# Nanobody variants against a BrnT family toxin

Target, a bacterial BrnT family toxin: MPYKVKHGISFEEAQTVFYDNNALLIADPEHSNKNDNRFVMLGLSFNLRLLVVCHCYREGDIIRIISARKATKTEGKQYGGQL

Starting nanobody (VHH): EVQLVESGGGLVQPGGSLRLSCAASGFTFSSYAMSWVRQAPGKGLEWIGFINVGGITNYNPSLKSLVTISRDNSKNTLYLQMNSLRAEDTATYYCAKGGFIVLGGGNLAMPGYWGQGTTVTVSS

The site centred on the target's L24–A27 strand and its flanking loops, with target F39, Y57 and the helical K77 and Q78 nearby. The binder's CDR3 paired with that strand through backbone hydrogen bonds, while CDR1 and CDR2 met target N21 and N22.

All structures and changes in binding described here were computed, not measured. Each step was made from and compared with the baseline, the best design up to that point. Swaps always refer to the binder, and numbering is sequential along each chain rather than by an antibody scheme.

## 1. N58L

Binder N58, in CDR2, only grazed target K77 and Q78. With leucine there, predicted affinity was lower. The variant could not be placed reliably on the target, and such light starting contacts did not explain the drop.

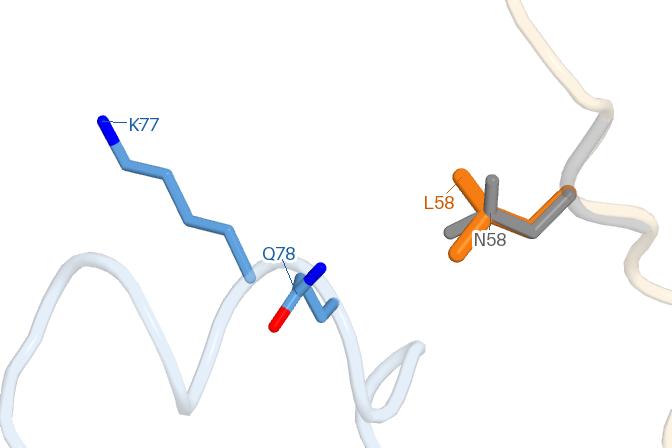
N58L overlaid on the earlier pose near target K77 and Q78, with the old side chain gray, the new one orange and target residues blue. Each close-up shows one of several predicted models, with close polar atoms joined by dashes; the text follows the consensus of the predictions, so the two can differ.

## 2. A33K

In CDR1, binder A33 shared a backbone-to-backbone hydrogen bond with target N21. The lysine variant ranked lower, and its pose was uncertain. A long, charged side chain may be hard to fit where the two backbones approach so closely.

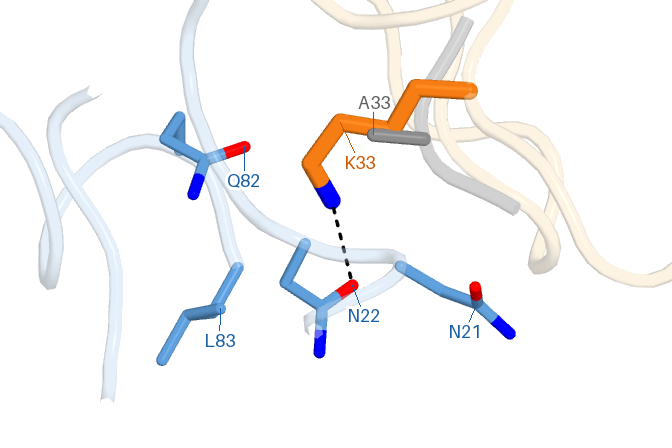
A33K with target N21, N22, Q82 and L83.

## 3. F50S

The ring of binder F50, in CDR2, rested against target L24. Computed binding went down sharply with serine. No dependable pose emerged, but a small polar residue probably could not replace the hydrophobic cover that the ring gave this leucine.

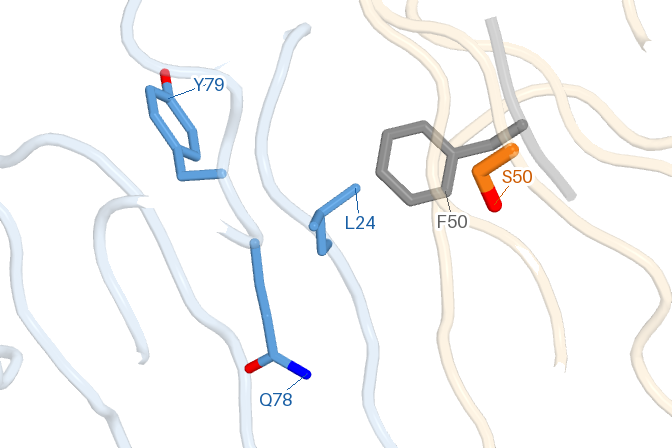
F50S with target L24, Q78 and Y79.

## 4. L103I

Binder L103, in CDR3, lay against target I26 and D28 and made a backbone hydrogen bond with target A27. The swap left predicted affinity about the same, and it was not kept. Isoleucine retained the bond and the contact with target I26 but lost target D28, while binder I101 came away from target I26. The preserved backbone pairing may have mattered more than those details of packing.

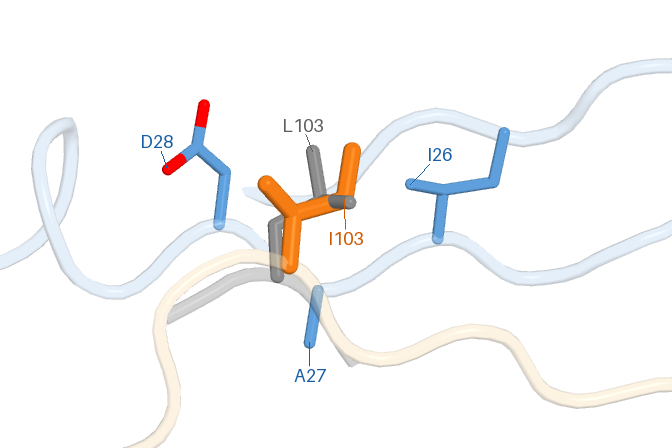
L103I with target I26, A27 and D28.

## 5. N52S+P111L

Binder N52, in CDR2, brushed target N22 and G80, while binder P111, in CDR3, nestled against target L25, F39 and Y57. The pair of swaps ranked far lower and gave no trustworthy pose. Leucine may have fitted the hydrophobic patch less well than the compact proline ring, though the effects of the two swaps could not be separated.

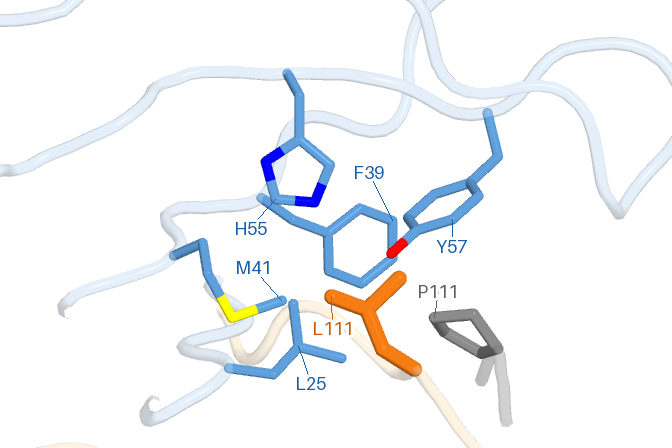
P111L overlaid on the earlier pose, with target L25, F39, M41, H55 and Y57.

## 6. P111M

This swap changed only binder P111, the residue seated on target L25, F39 and Y57. Computed binding went down, and the new contacts could not be assigned. Since methionine is also nonpolar, the position probably depended on proline's shape or its restraint of the backbone.

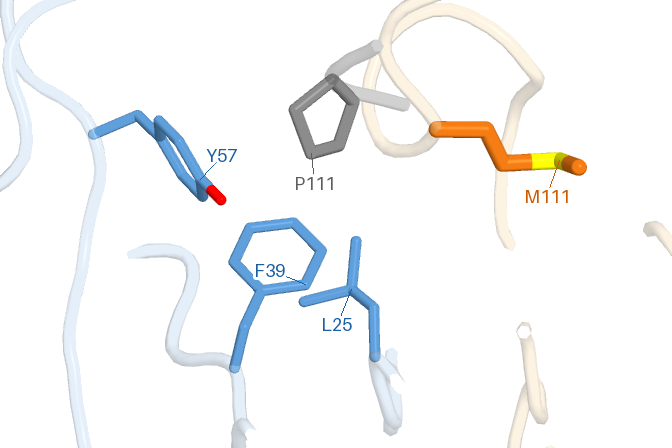
P111M overlaid on the earlier pose, with target L25, F39 and Y57.

## 7. G99F

Binder G99, in CDR3, paired its backbone with that of target L25. Predicted affinity was far lower with phenylalanine, and the complex had no well-defined arrangement. A bulky ring likely crowded a spot where glycine had let the chains come within hydrogen-bonding distance.

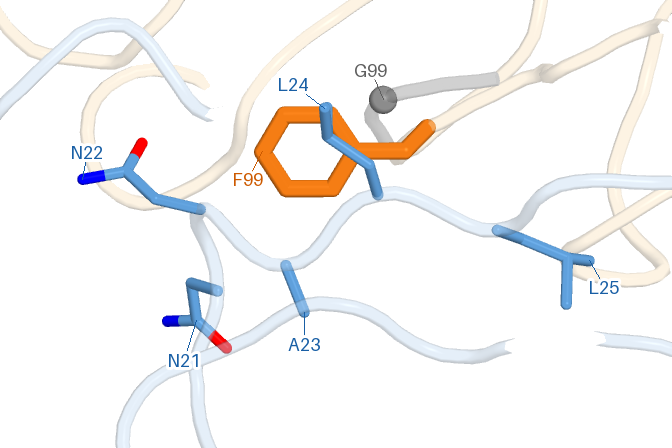
G99F overlaid on the earlier pose, with target N21 through L25.

## 8. V53T

In CDR2, binder V53 leaned on target N22 and hydrogen-bonded to it through the binder's backbone. The threonine variant ranked far higher and became the baseline. T53 kept both interactions and added another hydrogen bond to target N22, while binder I56 gained contact with target G81. Threonine has nearly the shape of valine, with a hydroxyl replacing a methyl group, so it probably satisfied the polar asparagine without disturbing the fit.

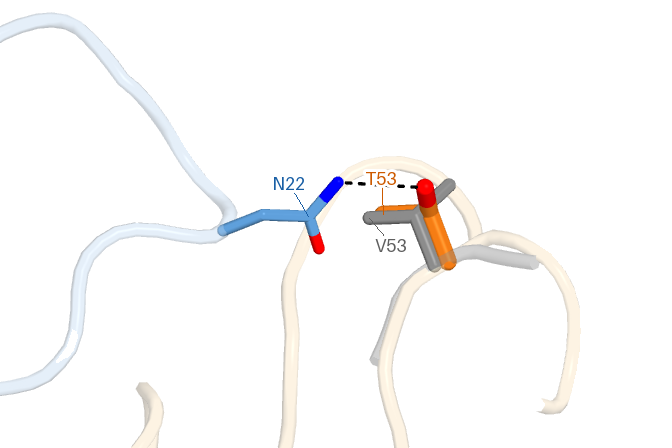
V53T with target N22.

## 9. N58L

The swap from step 1 recurred on the T53 baseline, where binder N58 now hydrogen-bonded to the backbone of target Q78. Computed binding went down steeply. Leucine sat against target Q78, but its side chain cannot form that bond. Both results suggested a preference for a polar side chain here, with a larger penalty once there was a hydrogen bond to lose.

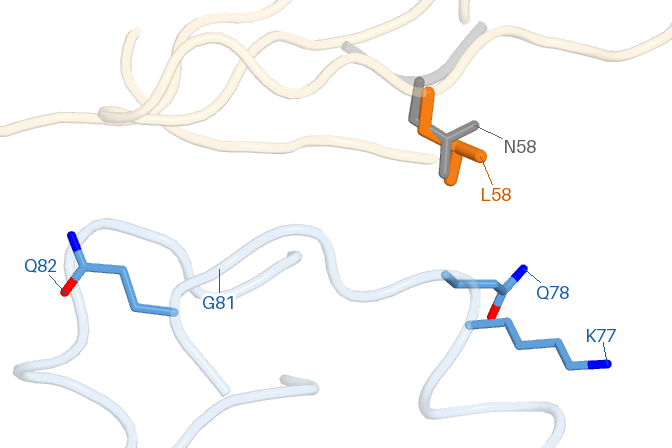
N58L with target K77, Q78, G81 and Q82.

## 10. A33V+I101Y

Binder A33 was paired with the backbone of target N21. Binder I101, in CDR3, made backbone hydrogen bonds with target L25 and A27 and lay against target I26. Together the swaps gave a far lower predicted affinity, with no reliable placement. Added bulk at either position could have upset the backbone pairing, but neither swap was tested alone.

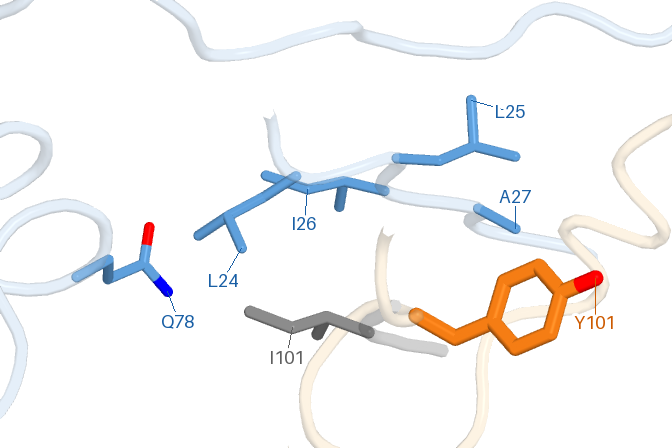
I101Y overlaid on the earlier pose, with target L24 through A27 and Q78.

## 11. N52Q

Binder N52 made only glancing contact with target N22. Glutamine, longer by a methylene group, ranked far lower. It pressed against target N22 and hydrogen-bonded to the backbone of target Y79, but binder T53 lost its packing against target N22, as did binder I56 against target G81. The longer side chain seems to have made its contacts at its neighbours' expense.

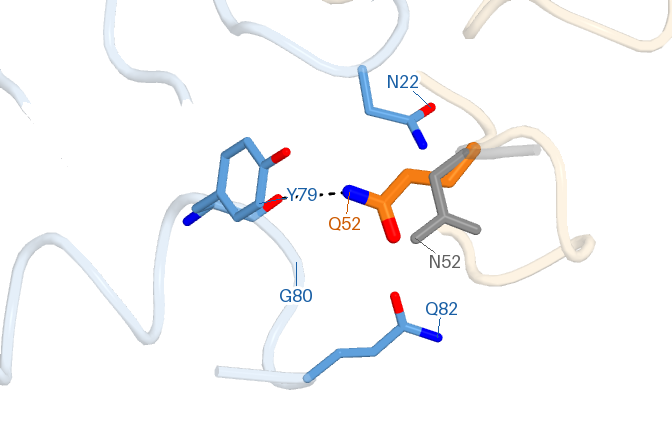
N52Q with target N22, Y79, G80 and Q82.

## 12. G106M

Binder G106, in CDR3, just reached target P29. With methionine, predicted affinity was lower. The new side chain settled against target P29 and F39, while binder I56 lost contact with target G81. That loss, or reduced backbone freedom in the loop, may have outweighed the added hydrophobic contact.

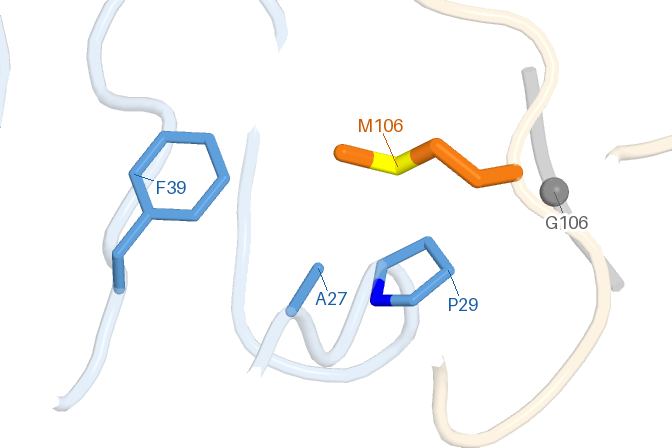
G106M with target A27, P29 and F39.

## 13. G104P

Binder G104, in CDR3, skimmed target E30. Computed binding went up with proline, which joined T53 in the baseline. P104 touched target P29 and E30 only lightly, and binder L103 lost its contact with target I26, so the contacts did not explain the gain. Proline may have steadied the loop in a suitable shape.

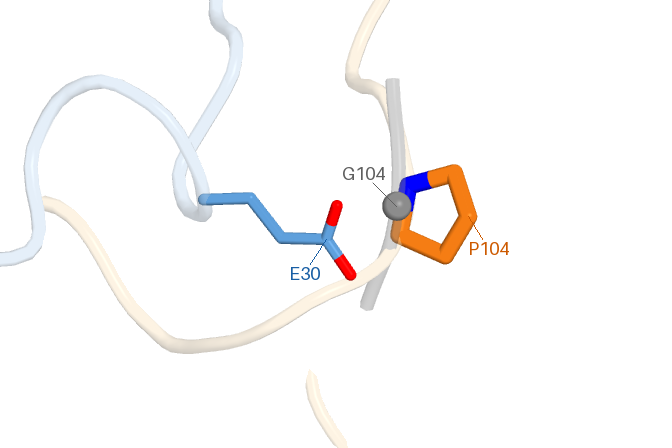
G104P with target E30.

## 14. P104G+N107D

Both CDR3 residues lay at the edge of the interface, binder P104 near target P29 and E30, and binder N107 near target P29. This combination ranked lower. G104 grazed target E30, D107 stayed in light contact with target P29, and binder L103 regained target I26. Undoing the proline swap could account for the decline, leaving the effect of the new negative charge unclear.

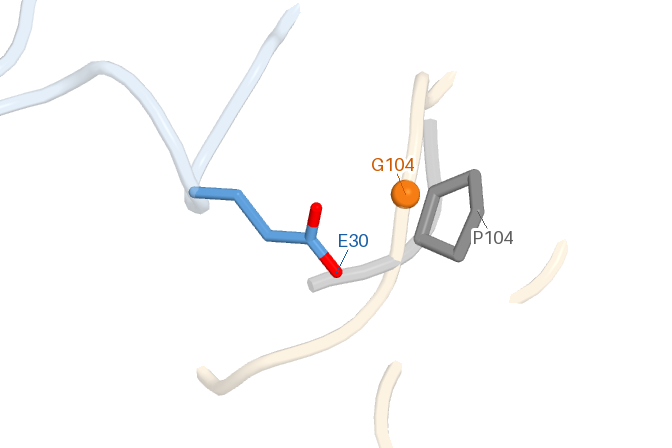
P104G with target E30.

## 15. G105K

Binder G105, in CDR3, had faint contact with target P29 and E30. Lysine sent computed binding far down and left the pose unresolved. Although target E30 offered an opposite charge, the loop may have needed glycine's small size or unusual backbone angles.

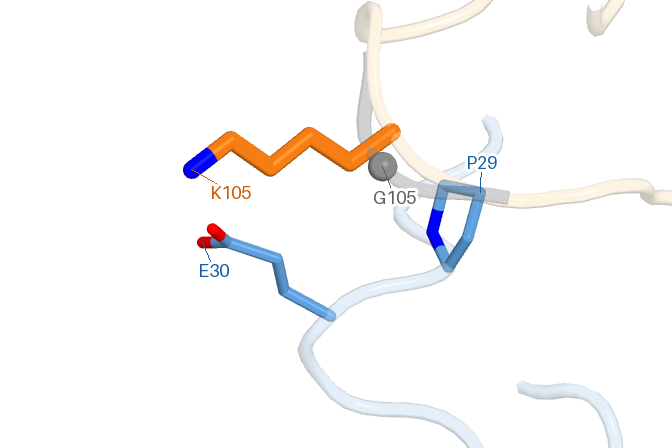
G105K with target P29 and E30.

## 16. V102I+L103Y

In this baseline, binder V102 scarcely met target A27, while binder L103 paired with that residue's backbone and rested on target D28. Predicted affinity was higher, and both swaps were carried forward. I102 sat more closely against target A27. Y103 kept leucine's interactions, restored contact with target I26 and hydrogen-bonded to target Q78. Fuller packing and the reach of the tyrosine hydroxyl plausibly helped, though neither swap could be credited alone.

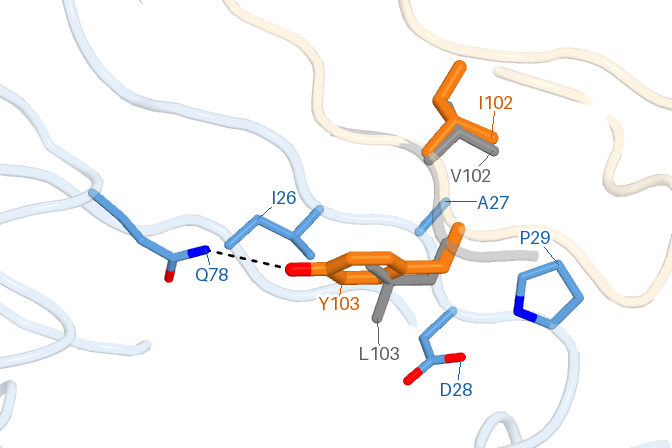
V102I+L103Y with target I26 through P29 and Q78.

## 17. P104I

Binder P104 still made only slight contact with target P29 and E30. The isoleucine variant ranked far lower and could not be positioned with confidence. Since proline outranked both flexible glycine and branched isoleucine, its advantage probably lay in loop geometry.

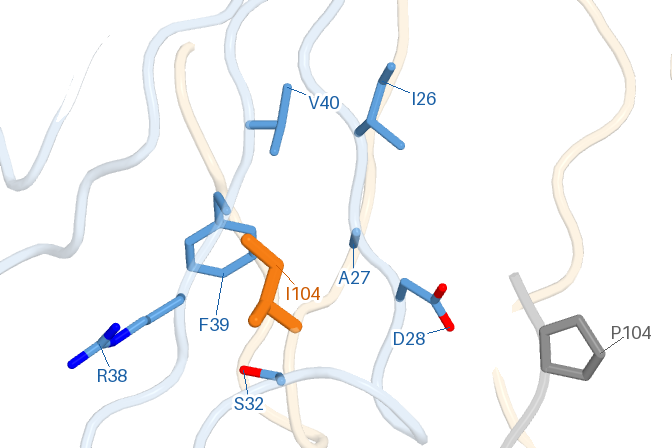
P104I overlaid on the earlier pose, with target residues including I26, A27, D28 and F39.

## The resulting design and what the target wants

The best design carried V53T+V102I+L103Y+G104P. It ranked far higher than the start, and its interface was predicted with confidence.

Final nanobody: EVQLVESGGGLVQPGGSLRLSCAASGFTFSSYAMSWVRQAPGKGLEWIGFINTGGITNYNPSLKSLVTISRDNSKNTLYLQMNSLRAEDTATYYCAKGGFIIYPGGNLAMPGYWGQGTTVTVSS

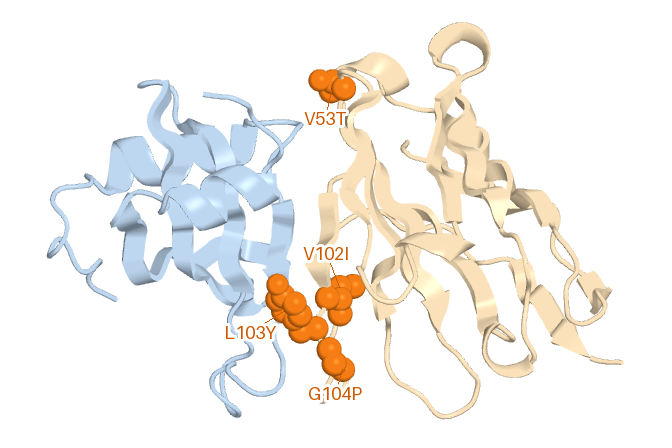
The whole final complex, with the target pale blue, the binder pale orange and side chains that differ from the start as orange spheres.

The predictions favored a binder that preserved close backbone pairing, through G99 and I101 with target L25, I101 and Y103 with target A27, and A33 with target N21. Nonpolar side chains surrounded this pairing. Binder F50 covered target L24, binder F100 met target L25, and binder L108, M110 and P111 gathered around target F39. Among the residues tried, the aromatic ring was preferred at binder position 50 and proline at 111.

In CDR2, the predictions favored short polar side chains: threonine at 53 for target N22, asparagine at 58 for the backbone of target Q78, and asparagine over glutamine at 52. In CDR3, they favored isoleucine at 102 together with tyrosine at 103, followed by proline at 104 and glycines at 105 and 106.

The changes to avoid, by these predictions, were added bulk at binder positions 33 and 99, long side chains in place of the loop glycines, and replacement of binder P104 or P111. New contacts alone did not ensure higher predicted affinity, particularly when existing ones were lost.